# Substitutions in an antibody Fv against ycf53

A tryptophan stands out in one loop of ycf53, an uncharacterized protein from Cyanidium caldarium. Two lysines lie close by in the sequence, mixing aromatic surface with positive charge. Every structure and outcome described here was computed rather than measured.

Target sequence: MNRIRFISLILNLDSCDSNIQEYSRLAYVHDLNKLMDENFVSLLLIILKLAKNSKRLQPTYHNVYLFNLLKSYALSEIDGYVLGHFSRGFVNTLMHYKNAQYETLESLLSANNFFEANKFTQQILLELAGEQSKQRNWMYFTDVHSINHQSVSDLNHLWELYSQGNFGFSIQKRIWISVNKNWKKFWKKIGWINSNSKWLKYPGEFMWAVNAPPGHLPLFNQLRGVYVLEFIFDYYL

Starting Fv: VH: QVQLVQSGAEVKKPGASVKVSCETSGYTFTSYGISWVRQAPGHGLEWMGWISAYNGDTNYAQKLQGRVTMTTDTSTSTAYMELRSLRSDDTAVYYCARDEWFGSGYFDYWGQGTLVTVSS VL: DIQMTQSPSSVSASVGDRVTITCRASQGISSWLAWFQHKPGKAPKLLIYAASSLQSGVPSRFSGSGSGTDFTLTISSLQPEDFATYYCQQANSYPLTFGQGTRLEIK

A model of the two together, with the target as the first chain:
């Protein structure tokens, strides 16, 4: 990989690789450490700022990963100034999410803190479902009807982008459909029950890393029934 | 320069255990995972399981559950695979392979292989 | 478990030939598929990842295509060093699984 290809990937301009935009672009980024120096990092950050101002930049698996990588190399005053334009978070800034809690969620996801990101996601969903769900600390099945459609979509988008497409309700829905909506097969496939059909114990038996089974995160408490998750799959995604 | 160097060939009797080592160099060990793959004579490749060098999490192939243990030693950048209760059909070349940092399931660098022969 | 079925099981070909090997998954795996080259006495070598991405250092005569359940590895002009066994491998879900292999032999 050379520097021109890197710029094309970060700007999402490489249309000849459309079939590999998911994980394949991330594999190219794996070798980029030797391309990074202080001047190139500053150049890439300036390019990202300009592309943001033109409103043509959309978040992708590649540019989300690349932005996090660039942050680890940023050392200059110019870098600090440009990074300040993304202080709400890269995806939040580009997508203009309205819910301020999504800034916190993005910060947790960008730091690979999936455990805290999962806990915070559960709290966001309870708050979106209304005051009764928030006070009870769980969602009654009729409360799900109060959740804003765009809020679920935005929440899911953050999970997808920061997990290289491995996590999110949309990934869970895809898997659920693939097993003909069979909940027991679904739980096993996303890794929430073990080979003996027993629920994994929270938090220590769950995997808090991107290499967990597809659809493993975010978690949802199934002990109170599947209606809420099924409603999210059927009507919000 | 990324290298995975495995321990030497072993001959075991049925019922014994074997522990194969995979010493890594040329990259940040704790930023990657290690998969173990074997090939029995005349057969294709079979994935055995995976371990994260980041946090020690494992995922084992179901047919090997209860017989396999994978571990790491971060101080020596070495991964280990132990297979217990050996049977003759465990005769194979055993490979360690590096997975990418995000757990993609793509094995970009492989060890040279370790022949394990199980015979009475 | 996702079964990976390769076709054909062996191919006889001459240097300069175009060779195509196919791989079918028992269920959808999106683009999460790799191709490996394996020579006797050597470790497997990654050729293609994510269905169509060429691994660094692999000659451009190798290419991959497909998504969902049907995948293809193509060698556009066969070279003497390409005679080997080729495996596809899905990276969609655990357990990770390989095809049974396709042996490419000199005609």
């Amino acid at each position: 990989m050379n520097r021109i290809r890197f710029i094309s990937l970060i700007l999402n301009l490489d249309s000849c690789d459309s079939n590999i935009q998911e994980y394949s672009r991330l594999a190219y980024v794996h070798d980029l450490n030797k391309l990074m120096d202080e001047n190139f990092v500053s150049l890439l950050l300036i390019i990202l700022k300009l592309a943001k101002n033109s409103k043509r930049l959309q978040p992708t698996y590649h540019n989300v990963y690349l932005f996090n990588l660039l942050k680890s190399y940023a050392l200059s005053e110019i870098d600090g100034y440009v990074l300040g334009h993304f202080s709400r978070g890269f995806v939040n800034t580009l997508m203009h999410y309205k819910n301020a809690q999504y800034e916190t969620l993005e910060s947790l996801l960008s730091a690979n803190n999936f455990f805290e990101a999962n806990k915070f996601t559960q709290q966001i969903l309870l708050e979106l479902a209304g005051e009764q769900s928030k006070q009870r600390n769980w969602m009654y099945f009729t409360d799900v009807h109060s959740i804003n459609h765009q809020s679920v979509s935005d929440l899911n988008h953050l999970w997808e982008l920061y997990s290289q497409g491995n996590f999110g309700f949309s990934i869970q829905k895809r898997i659920w459909i693939s097993v003909n909506k069979n909940w027991k097969k679904f739980w096993k496939k996303i890794g929430w029950i073990n080979s003996n059909s027993k629920w994994l114990k929270y938090p220590g038996e769950f995997m808090w890393a991107v290499n967990a089974p597809p659809g493993h995160l975010p978690l949802f408490n199934q002990l109170r029934g599947v209606y809420v998750l099924e409603f999210i799959f059927d009507y919000y995604l | 320069q990324v290298q995975l160097v495995q321990s030497g060939a072993e001959v075991k009797k049925p019922g014994a255990s074997v522990k194969v080592s995979c010493e890594t160099s040329g990259y940040t060990f704790t930023s990657y995972g290690i998969s173990w793959v074997r090939q029995a004579p005349g057969h294709g490749l079979e994935w055995m399981g995976w371990i994260s060098a980041y946090n020690g999490d494992t995922n084992y192939a179901q047919k090997l559950q209860g017989r396999v243990t994978m571990t790491t030693d971060t101080s020596t950048s070495t991964a280990y695979m132990e297979l217990r209760s050996l049977r003759s059909d465990d005769t194979a070349v055993y490979y360690c392979a590096r997975d990418e940092w995000f757990g993609s399931g793509y094995f970009d660098y492989w060890g040279q292989g370790t022949l394990v022969t199980v015979s009475s | 478990d996702i079964q990976m079925t390769q076709s054909p099981s062996s191919v006889s070909a001459s240097v300069g030939d175009r060779v195509t090997i196919t791989c079918r998954a028992s269920q959808g795996i999106s683009s999460w598929l790799a191709w490996f080259q394996h020579k006797p006495g050597k470790a497997p070598k990654l050729l293609i990842y994510a269905a169509s991405s060429l691994q660094s250092g692999v000659p451009s005569r190798f290419s991959g295509s497909g998504s969902g359940t049907d995948f293809t590895l193509t060698i556009s002009s066969l070279q003497p060093e390409d005679f080997a066994t080729y495996y596809c491998q899905q990276a969609n879900s655990y357990p990770l699984t390989f095809g049974q292999g396709t042996r490419l032999e000199i005609k």

That tryptophan is target W199. Binder residues are marked VH or VL, and unmarked residues belong to the target. Numbering runs sequentially along each chain and follows no antibody scheme. The starting Fv could not be placed on the target with confidence.

## Trial 1: VH S104E

With VH S104E, the predicted hold on the target was neither firmer nor looser than at the start. An extra negative charge in CDR-H3 left the Fv without a reliable pose, and it was not kept.

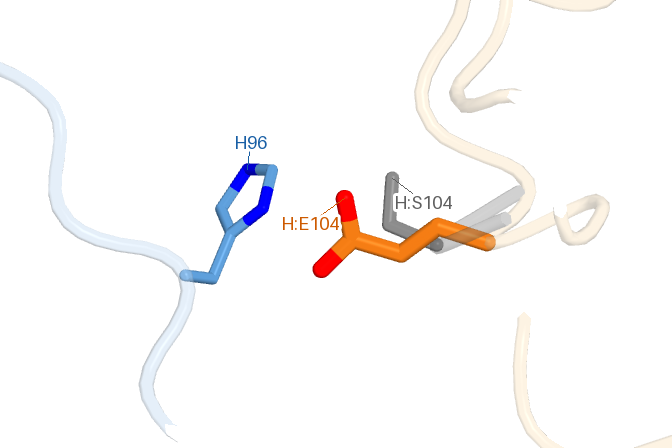
VH S104E is shown near target H96, with the old side chain gray, the new one orange and the target residue blue. These views use one predicted model apiece and draw its polar contacts as dashes; the text follows the consensus of the predictions, so the two can differ.

## Trial 2: VH G103H, S104E; VL A50S, S93R

VH G103H and S104E with VL A50S and S93R made the modelled Fv no more or less sticky toward the target. Despite changes in CDR-H3, CDR-L2 and CDR-L3, its placement stayed uncertain, and the set was dropped.

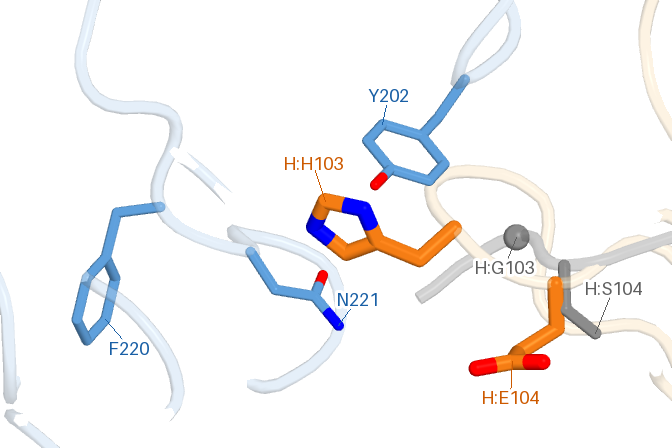
VH G103H and S104E are shown with target Y202, F220 and N221.

## Trial 3: VH S52I

VH S52I left predicted binding as poor as before. A branched hydrophobic side chain in CDR-H2 gave no dependable interface, so the starting design remained the best so far.

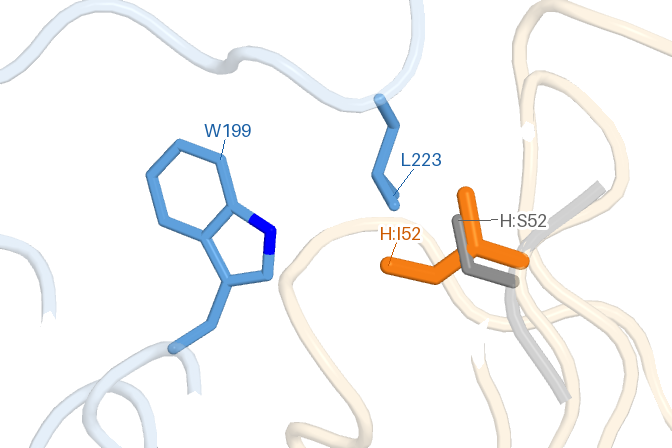
VH S52I is shown with target W199 and L223.

## Trial 4: VH S104D, G105Y

The VH S104D and G105Y variant was predicted to bind about as poorly as the start. Adding an acid and an aromatic ring to CDR-H3 did not settle the pose, and neither was kept.

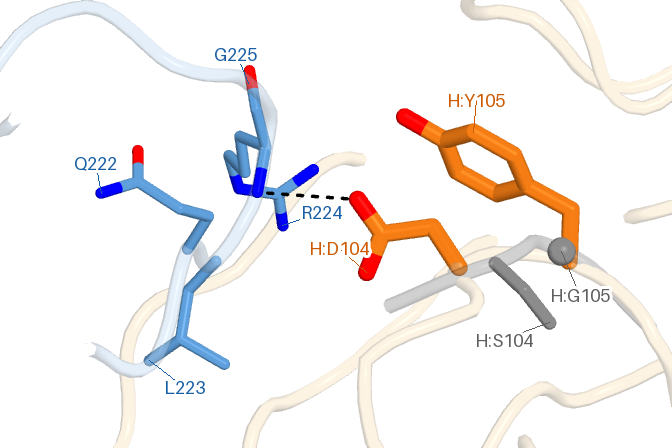
VH S104D and G105Y are shown with target Q222, L223, R224 and G225.

## Trial 5: VH N55F, G105D; VL S93R

VH N55F and G105D with VL S93R had a strongly favorable effect on predicted binding. A credible pose emerged, with VH F55 in CDR-H2 lying against W187, Q222, G225 and V226. In CDR-L3, VL R93 rested on G204 and E205 and hydrogen-bonded to the G204 backbone. VH D105 made no consistent contact.

Phenylalanine plausibly suited the largely nonpolar patch around W187 better than asparagine, although no substitution was tested alone. All three were carried forward.

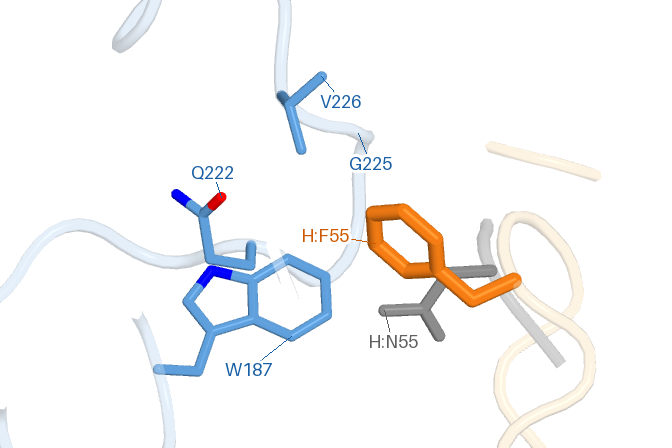
VH N55F is shown with target W187, Q222, G225 and V226.

## Trial 6: VH S104E, D105S, Y106D

For VH S104E, D105S and Y106D, the computed verdict was improved binding. None of these CDR-H3 positions had engaged the target steadily. Now VH E104 formed a salt bridge with K119 and VH D106 formed one with K201, while VH S105 stayed free. VL R93 lost its hydrogen bond to G204.

Pairing acids with two lysines probably outweighed that loss. VH S104E had not helped in trial 1, perhaps because it needed an established pose. This variant became the best design so far.

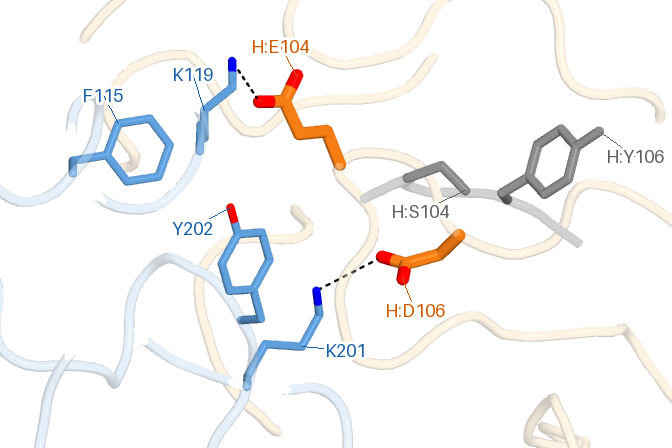
VH S104E and Y106D are shown with target F115, K119, K201 and Y202.

## Trial 7: VH G103D

With VH G103D, the predicted hold was far looser than that of the best design so far. The glycine had only grazed Y202, yet with aspartate the Fv lost its reliable pose. Another acid near VH E104 and D106 may have disturbed the loop, but there were no trustworthy new contacts to confirm this. Glycine stayed.

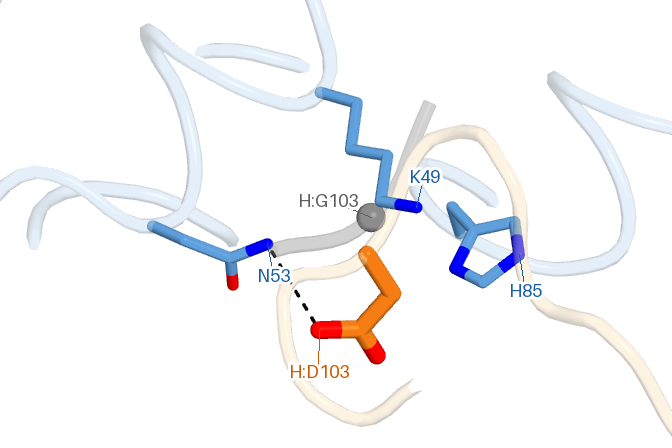
VH G103D is shown with target K49, N53 and H85.

## Trial 8: VH G103H; VL A50S, A91Y

VH G103H with VL A50S and A91Y left the modelled Fv about as sticky as before. VH H103 brushed N137 and Y202, and VL position 50 still had no steady partner. VL Y91 traded the alanine's backbone hydrogen bond to K201 for slight contact with K201 and Y202, while VH F102 came off Q122.

Tolerance of histidine suggested that size alone did not explain trial 7. The set was not kept.

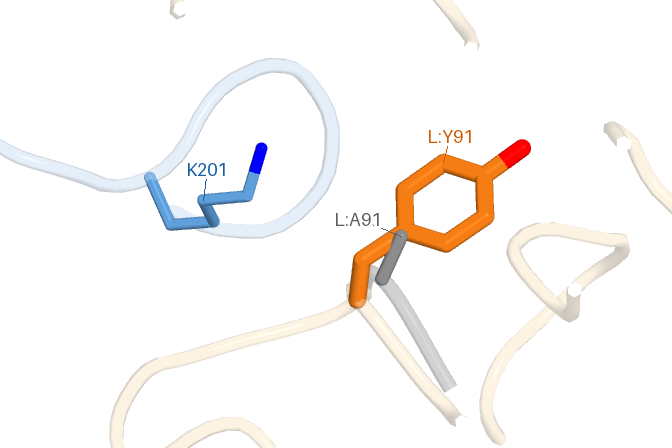
VL A91Y is shown with target K201.

## Trial 9: VH S52L, W101Y; VL W32A, Y94Q

VH S52L and W101Y with VL W32A and Y94Q produced essentially unaltered predicted binding. VH L52 packed against W199 and L223, where serine had only skimmed L223. VH Y101 kept the hydrogen bond to the L200 backbone and much of the tryptophan's packing. VL Q94 added hydrogen bonds to E205 and the W199 backbone, but VL A32 in CDR-L1 lost F115.

Neighboring contacts also shifted, and gains and losses may have cancelled. None of the four was carried forward.

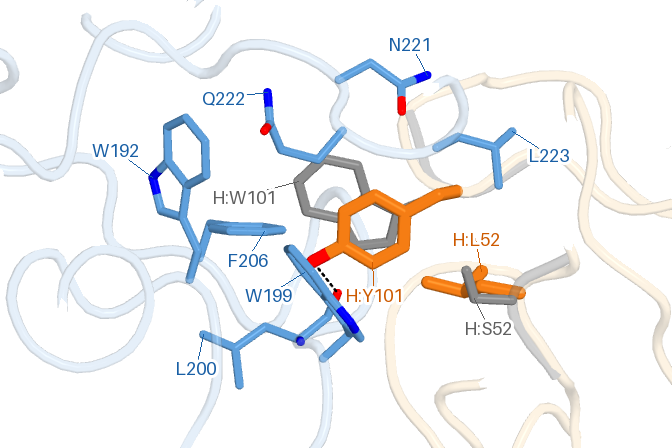
VH W101Y and S52L are shown with target residues including W199, L200, F206 and L223.

## Trial 10: VH S105P

The VH S105P variant probably bound less strongly than the best design so far, according to the prediction. Neither residue contacted the target steadily, but the salt bridge from VH E104 to K119 and the hydrogen bond from VL A91 to K201 disappeared. VH F102 exchanged Q122 for F206. Proline's constrained backbone may have reshaped CDR-H3, and serine stayed.

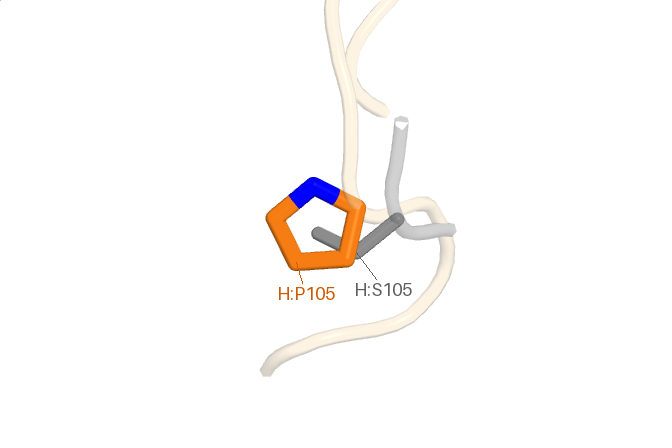
VH S105P is shown with no target residue near enough to be drawn.

## Trial 11: VH F102L, G103S, S105N; VL A50K, A91Y

VH F102L, G103S and S105N with VL A50K and A91Y had a favorable effect on predicted binding. VH L102 retained Y202, L219 and N221, gave up Q122, and gained F206 and F220. VH S103 still only grazed Y202, and VH N105 had no steady partner. VL Y91 leaned on P203 in place of the earlier hydrogen bond to K201.

Leucine may have fitted the hydrophobic cluster better than a flat ring, though its contribution was not isolated. The gain came even though VL K50 sat near the like-charged K119 and VH D57 lost a salt bridge with K184. All five were carried forward.

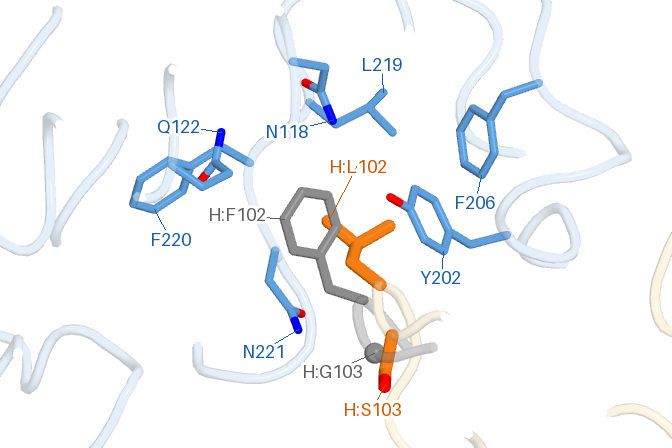
VH F102L and G103S are shown with target residues including Y202, F206, L219 and F220.

## Trial 12: VL K50S, N92H

For VL K50S and N92H, the computed verdict was no appreciable change in binding. Serine removed the like charge near K119, while histidine replaced a backbone hydrogen bond to E205 with packing against G204. VH E104 shifted its packing from K119 to Y202. Either the repulsion was mild or its relief was offset, and the pair was dropped.

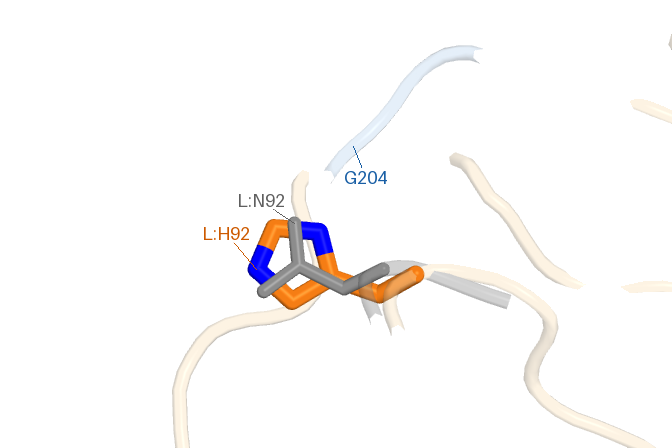
VL N92H is shown with target G204.

## Trial 13: VL Y94Q

With VL Y94Q alone, the predicted hold was about as firm as before. Glutamine preserved the K201 packing and the backbone hydrogen bond to E205, and added bonds to E205 and the W199 backbone. VH N59 also reached K198 and W199. The extra contacts brought no evident benefit, perhaps because these polar groups had to give up water. Tyrosine stayed.

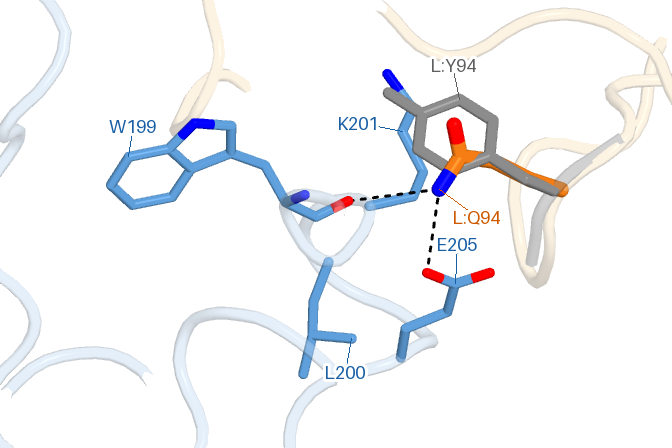
VL Y94Q is shown with target W199, L200, K201 and E205.

## Trial 14: VH E104D

VH E104D made the modelled Fv no noticeably more or less sticky. The shorter acid kept the K119 salt bridge but stopped packing against that lysine, and VL W32 gained contact with Y202. Charge seemed to matter more here than length. Glutamate stayed.

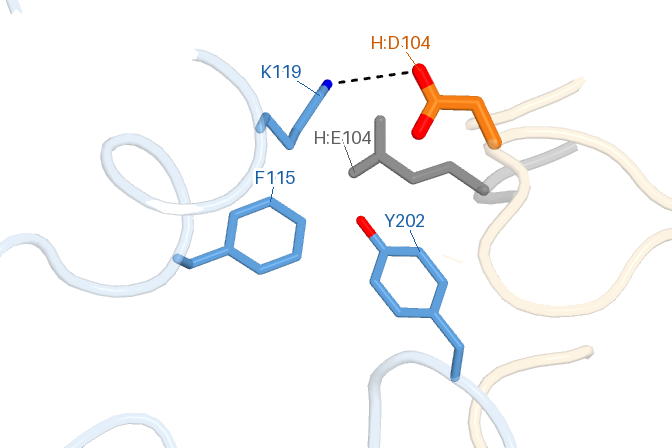
VH E104D is shown with target F115, K119 and Y202.

## The final design

The trial 11 variant was the best overall, with far better predicted binding than the start and a confidently modelled interface. It carried VH N55F, F102L, G103S, S104E, G105N and Y106D, plus VL A50K, A91Y and S93R.

Final Fv: VH: QVQLVQSGAEVKKPGASVKVSCETSGYTFTSYGISWVRQAPGHGLEWMGWISAYFGDTNYAQKLQGRVTMTTDTSTSTAYMELRSLRSDDTAVYYCARDEWLSENDFDYWGQGTLVTVSS VL: DIQMTQSPSSVSASVGDRVTITCRASQGISSWLAWFQHKPGKAPKLLIYKASSLQSGVPSRFSGSGSGTDFTLTISSLQPEDFATYYCQQYNRYPLTFGQGTRLEIK

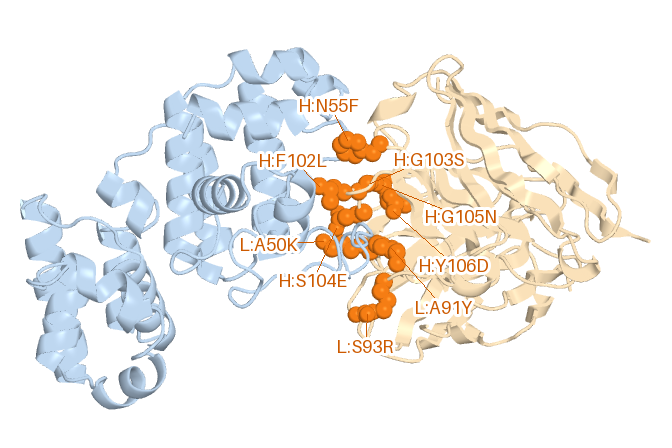
The final complex is shown with the target pale blue, the binder pale orange and the side chains that differ from the start as orange spheres.

## What ycf53 wants from a binder

The predictions favored a hydrophobic center in CDR-H3, with an aromatic residue at VH 101 against W199, F206 and L223, and leucine at VH 102 among Y202, F206, L219 and F220. Aromatic side chains surrounded it: VH W50 on W199, VH Y54 on L223, VH F55 on W187, and VL W32 and Y91 on P203.

They also favored acids facing the target's basic residues, with VH E100 at R224, glutamate or aspartate at VH 104 facing K119, and VH D106 at K201. VL 94 accepted tyrosine or glutamine, with no reward for extra hydrogen bonds. The predictions argued against aspartate at VH 103 and probably proline at VH 105, two positions that made little contact themselves but may have set the shape of the loop.